# Variants of a minibinder against Rickettsia bellii uL5

The target was large ribosomal subunit protein uL5 from Rickettsia bellii.

Target sequence: MLRFKELYQKEIISNLQKEFSYKNKHEIPAIEKIVINMGVGEAIADSKVIDKAVNDLTLISGQKPFVTSARKSIATFKLRDGMKIGCKVTLRKDRMYDFLERLVIVALPRVKEFRGFSYKSFDGKGNFTFGLKEQIVFPEINYDKIDSIRGMDITIVTSAKTDKEGKSLLSGFNLPFYN

Starting binder sequence: SVIEEAIKKVEKARKEAKDKKAARKAVAKLVNEFMEENSEEDAFETLEELFKRNLEDAKEFNKAFMKWLAQQ

All structures and binding outcomes here are computed predictions, with no measurements behind them.

## 1. N62M

The N62M variant's affinity was estimated to be far lower than that of the running best, the starting design. In binder helix 4, N62 had touched target I105 and hydrogen-bonded to its backbone. Methionine's side chain cannot donate that bond, a plausible cause of the loss, although the variant could not be placed reliably on the target.

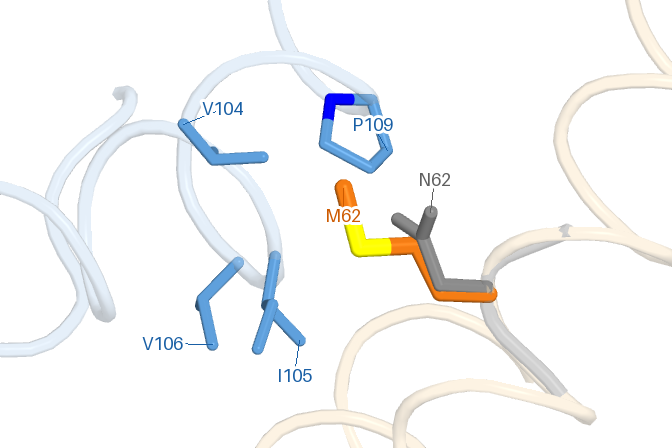
N62M overlaid on the earlier pose near target V104, I105 and P109, with the old side chain gray, the new one orange and target residues blue. Only one of the repeated predictions is pictured each time, with dashes for its possible hydrogen bonds; the text goes by what most predictions agree on, which may be fewer bonds.

## 2. E48Y

E48Y likely made binding far looser than in the running best. In binder helix 3, E48 had formed a salt bridge with target R110 and rested against target V106 and P139. No dependable pose emerged, but tyrosine adds bulk and removes the charge that complemented the arginine.

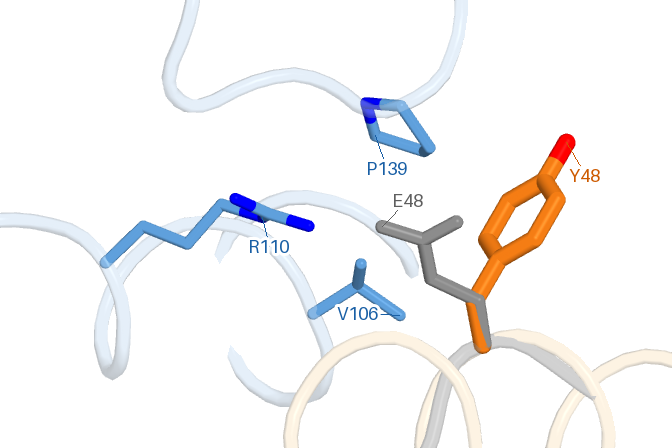
E48Y overlaid on the earlier pose near target V106, R110 and P139.

## 3. L55P

Relative to the running best, L55P was likely very detrimental to binding. The leucine, in binder helix 4, had contacted target R3 and I105. Proline has less reach and lacks a backbone amide hydrogen, so it may have disturbed both packing and helix, though the binding geometry remained uncertain.

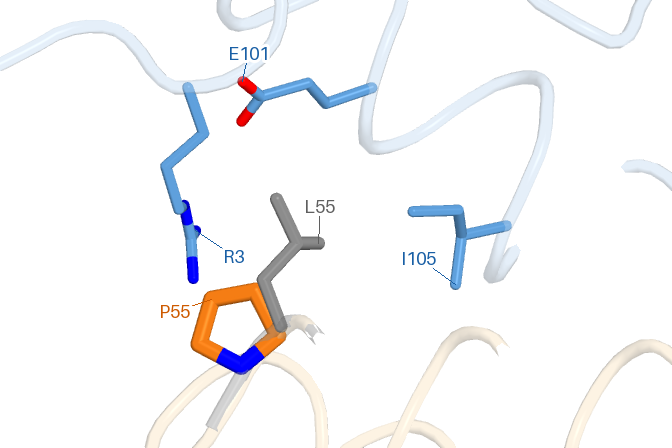
L55P overlaid on the earlier pose near target R3, E101 and I105.

## 4. E48M

For E48M, the computed result was a large loss of binding relative to the running best. Methionine could in principle replace glutamate's nonpolar contacts with target V106 and P139, but not its salt bridge to target R110. Without a trustworthy pose, the missing charge remained an inferred cause.

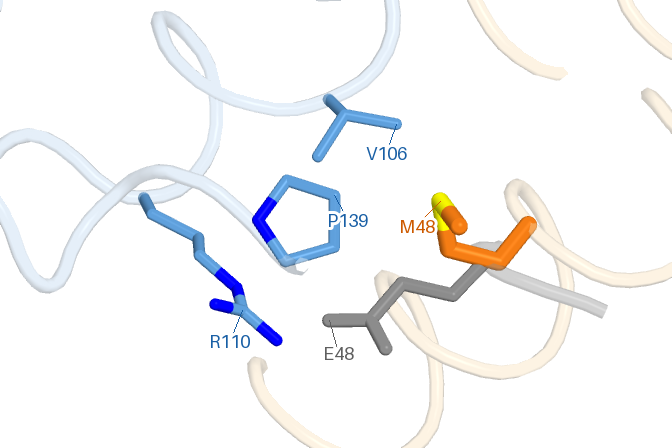
E48M beside target V106, R110 and P139.

## 5. E48D

For E48D, predicted binding held steady, and the running best was retained. Aspartate, shorter by a methylene, kept the salt bridge to target R110 but no longer reached target V106 or P139. Binder E41 also lost its bridge to that arginine. Charge at position 48 thus appeared to matter more than packing.

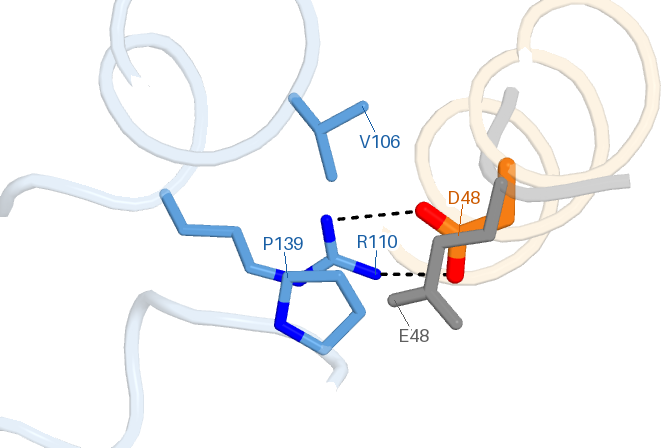
E48D beside target V106, R110 and P139.

## 6. E48I

The E48I variant's affinity was estimated to be lower than that of the running best. Its placement was unresolved, and isoleucine cannot pair with target R110. Every uncharged replacement here fared worse than glutamate, though the contacts did not explain why this one cost less.

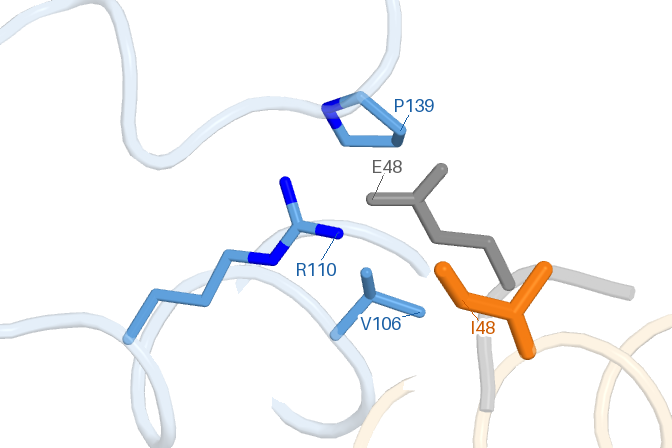
E48I beside target V106, R110 and P139.

## 7. L55F

L55F likely left the binder far more loosely bound than the running best. Phenylalanine preserves hydrophobicity, but its broad, rigid ring may not have fitted where leucine met target R3 and I105. No reliable pose was available to confirm this.

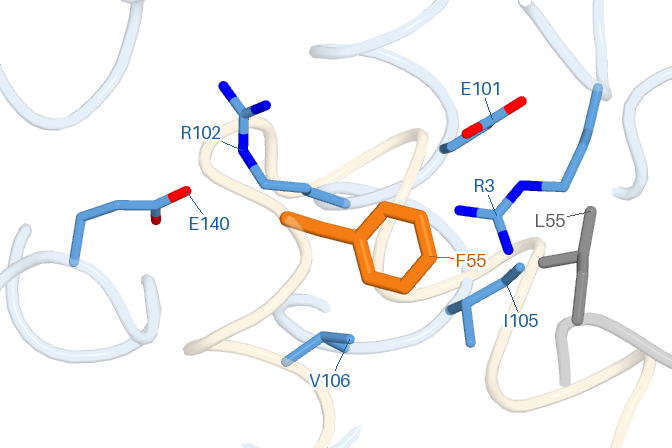
L55F overlaid on the earlier pose near target R3, E101, R102 and I105.

## 8. L69R

L69R was likely highly beneficial for binding relative to the running best, and was carried forward. In binder helix 4, leucine had simply leaned on target P109. Arginine hydrogen-bonded to the backbone of target P109 and F114 and made a backbone hydrogen bond with target R115. Its long reach and donor-rich tip probably suited this loop's exposed carbonyls.

Elsewhere, binder K20 gained a salt bridge with target E11, and binder K59 a backbone hydrogen bond with target N174. Binder L55 met target E101, while both it and binder L47 lost contact with target I105.

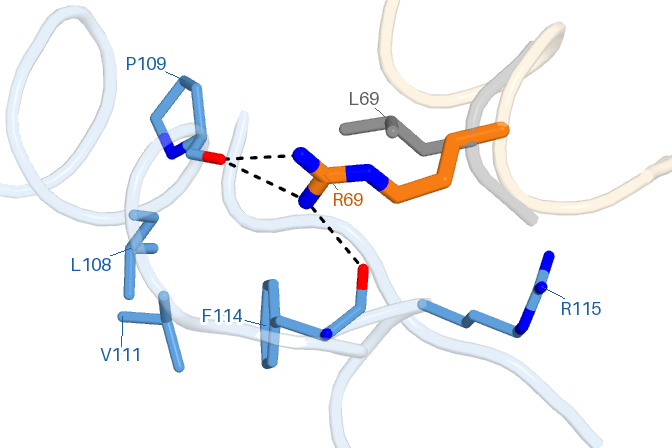
L69R near target P109, V111, F114 and R115, with the old binder overlaid on the new pose.

## 9. L47I

Modelling L47I gave a large loss of binding relative to the running best, which now carried R69. In binder helix 3, leucine had touched target P109, and isoleucine added target I105 and V106. However, binder L55 exchanged target F4 and E101 for I105, and binder K59 lost its backbone hydrogen bond with target N174. Branching nearer the backbone may have shifted how the helices sat.

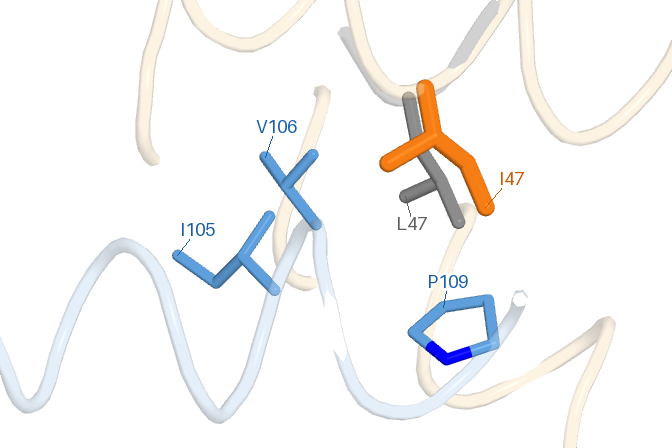
L47I beside target I105, V106 and P109.

## 10. N62V

For N62V, predicted binding fell far below that of the running best. Binder N62 had by now been hydrogen-bonding to target N174 and the backbone of target V104 and I105. Valine offered only nonpolar contact with target I105 and P109, and binder K59 also lost hold of target N174. As with methionine, packing apparently could not replace hydrogen bonding.

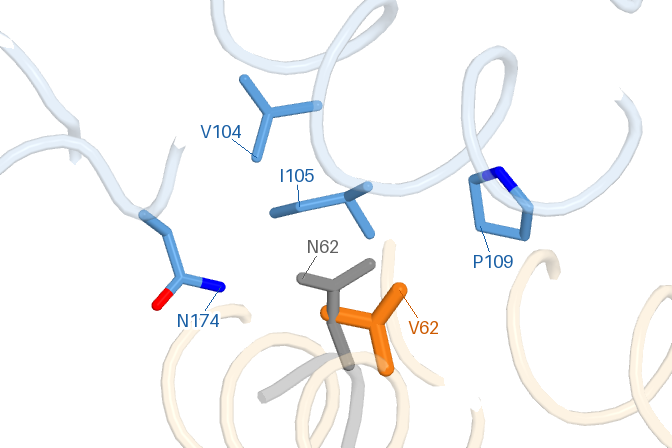
N62V beside target V104, I105, P109 and N174.

## 11. E48D

With R69 present, the E48D variant's affinity was estimated to be close to that of the running best. Aspartate again kept the bridge to target R110 and gave up target V106, while binder E41 lost its own bridge. Either acid seemed sufficient, and E48 was retained.

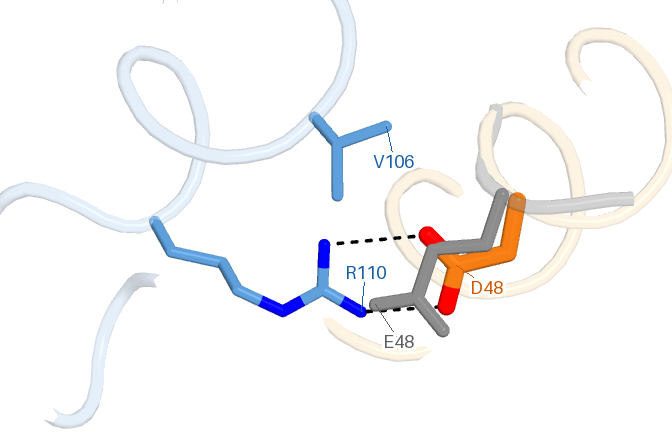
E48D beside target V106 and R110.

## 12. M66W

M66W likely left binding on par with the running best, and was not kept. In binder helix 4, methionine had lain against target P109, F114 and P176. Tryptophan extended this to target L108 and R115, and binder K63 gained a hydrogen bond to target N174. The site apparently had room for a large ring without rewarding it.

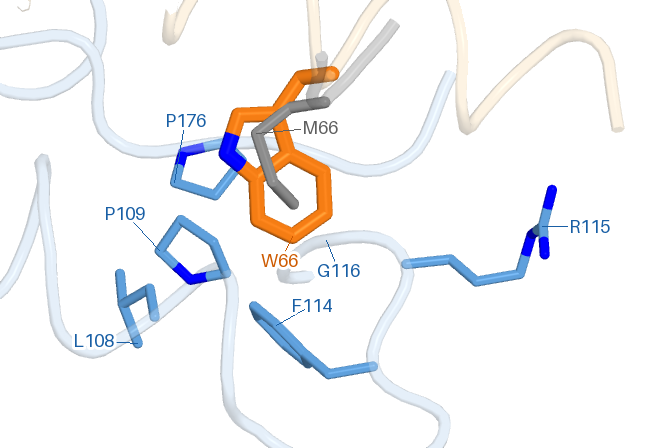
M66W beside target L108, P109, F114, R115 and P176.

## 13. K20N

K20N was likely strongly detrimental to binding compared with the running best. From binder helix 2, lysine had formed a salt bridge with target E11, whereas the shorter, neutral asparagine found no lasting partner. Binder L55 also traded target F4 and E101 for I105, and binder N62 lost its bond to target N174. The bridge may therefore have helped orient the binder.

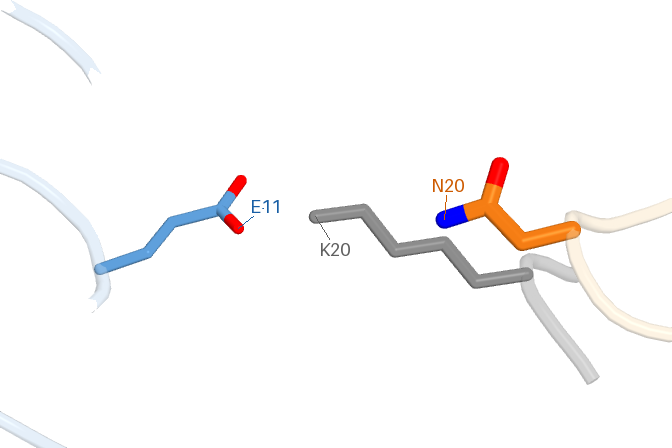
K20N beside target E11.

## 14. F51L

The computed result for F51L was a gain in binding over the running best, and the mutation was carried forward. In binder helix 3, phenylalanine had covered target E101, R102, I105 and V106. Leucine kept target R102 and I105 and gained a backbone hydrogen bond with target R3, while binder L55 lost target E101. The smaller side chain may have let the main chain approach more closely.

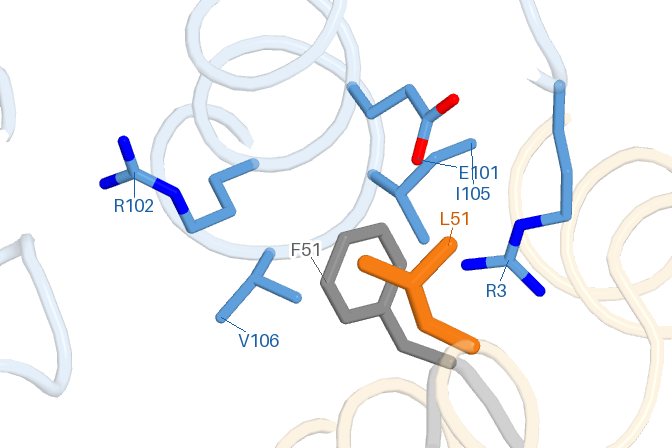
F51L beside target R3, E101, R102, I105 and V106.

## 15. K59M

For K59M, predicted binding was higher, and the mutation joined L69R and F51L in the running best. In binder helix 4, methionine preserved lysine's contacts with target L7 and N174, including the backbone hydrogen bond, and added target F4. An uncharged chain probably suited this hydrophobic patch better. Binder L51 also reached target E101, and binder K63 hydrogen-bonded to target N174.

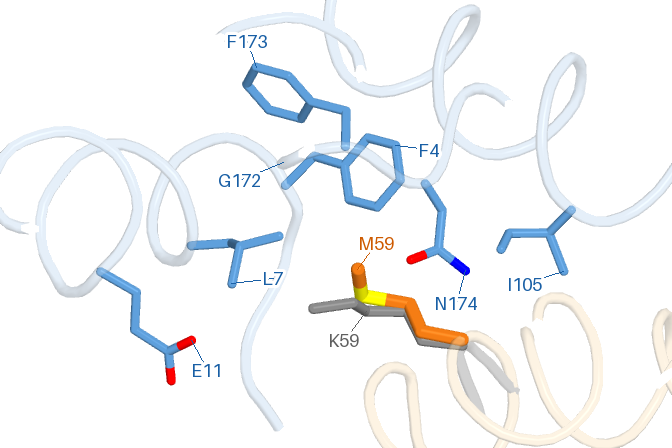
K59M beside target F4, L7 and N174.

## 16. L55M

The L55M variant's affinity was estimated to be near that of the running best, so leucine stayed. Methionine kept target L2 and F4 but exchanged target R3 for E101. Binder L51 lost both target E101 and its backbone bond with target R3. A flexible chain of similar size seemed tolerable where proline and phenylalanine, in the starting design, had not been.

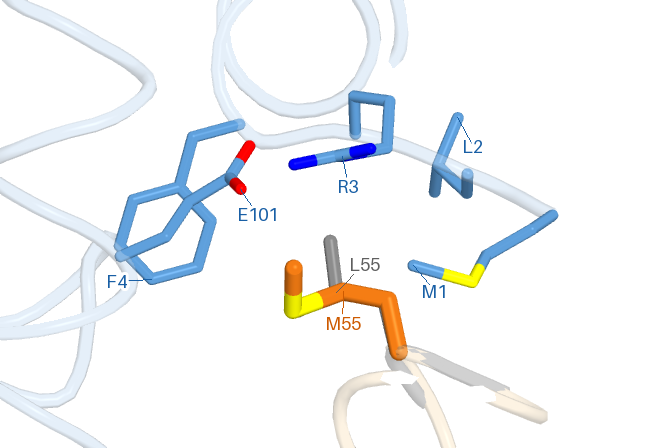
L55M beside target L2, R3, F4 and E101.

## 17. A58G

A58G likely produced far looser binding than the running best. The alanine, in binder helix 4, had only grazed target I105, and glycine made no persistent contact. Binder L47, E48 and L51 lost target P109, V106 and E101, respectively, although binder A70 gained target R115. Glycine may have destabilized the helix or loosened its packing against helix 3.

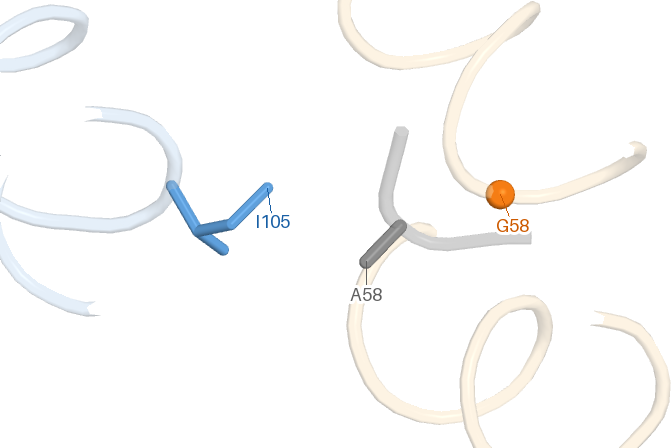
A58G beside target I105.

## 18. N62R

Relative to the running best, N62R was likely detrimental to binding, and was not kept. Arginine touched target I105 and P109 and hydrogen-bonded to target N174, but lacked asparagine's bonds to the backbone of target V104 and I105. Despite some new contacts elsewhere, binder M59 lost target F4 and its backbone bond with target N174, and binder M66 lost target P109. Retaining some hydrogen bonding may explain why the loss was smaller than with methionine or valine.

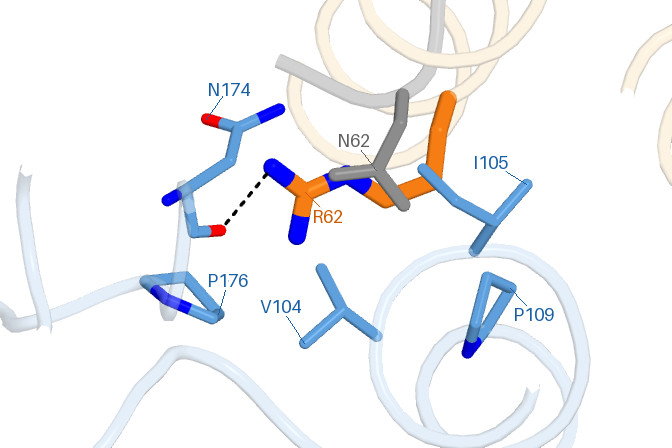
N62R beside target V104, I105, P109 and N174.

## Final design and target preferences

The best design combined F51L, K59M and L69R. It was predicted to bind far better than the starting design, with a confidently modelled interface.

Final binder sequence: SVIEEAIKKVEKARKEAKDKKAARKAVAKLVNEFMEENSEEDAFETLEELLKRNLEDAMEFNKAFMKWRAQQ

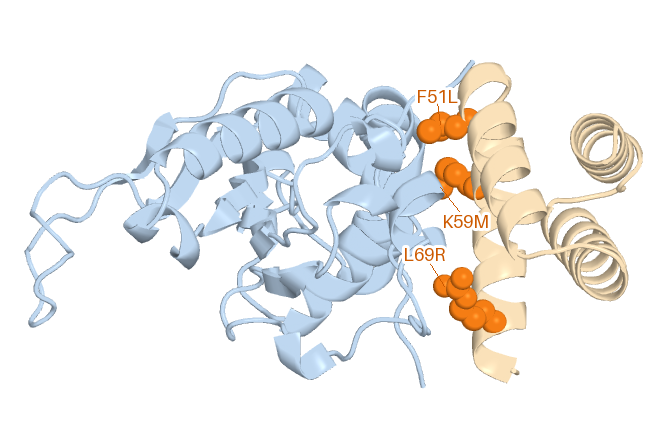
The final complex, with the target pale blue, the binder pale orange and the F51L, K59M and L69R side chains as orange spheres.

The predictions favored a binder that hydrogen-bonded to the target's backbone, with a compact asparagine at position 62 for target V104 and I105, and a long arginine at 69 for the target loop from P109 to R115. They also favored complementary charges: either acid at binder position 48 for target R110, and lysine at 20 for target E11.

Among the binder's nonpolar positions, shape appeared to matter more than size. The models preferred leucine at 47 and 51, leucine or methionine at 55, and methionine at 59 against target F4 and L7, while position 66 accepted methionine or tryptophan. They argued against removing the charge at binder position 20 or 48, replacing the asparagine at 62, or introducing isoleucine at 47, proline or phenylalanine at 55, or glycine at 58.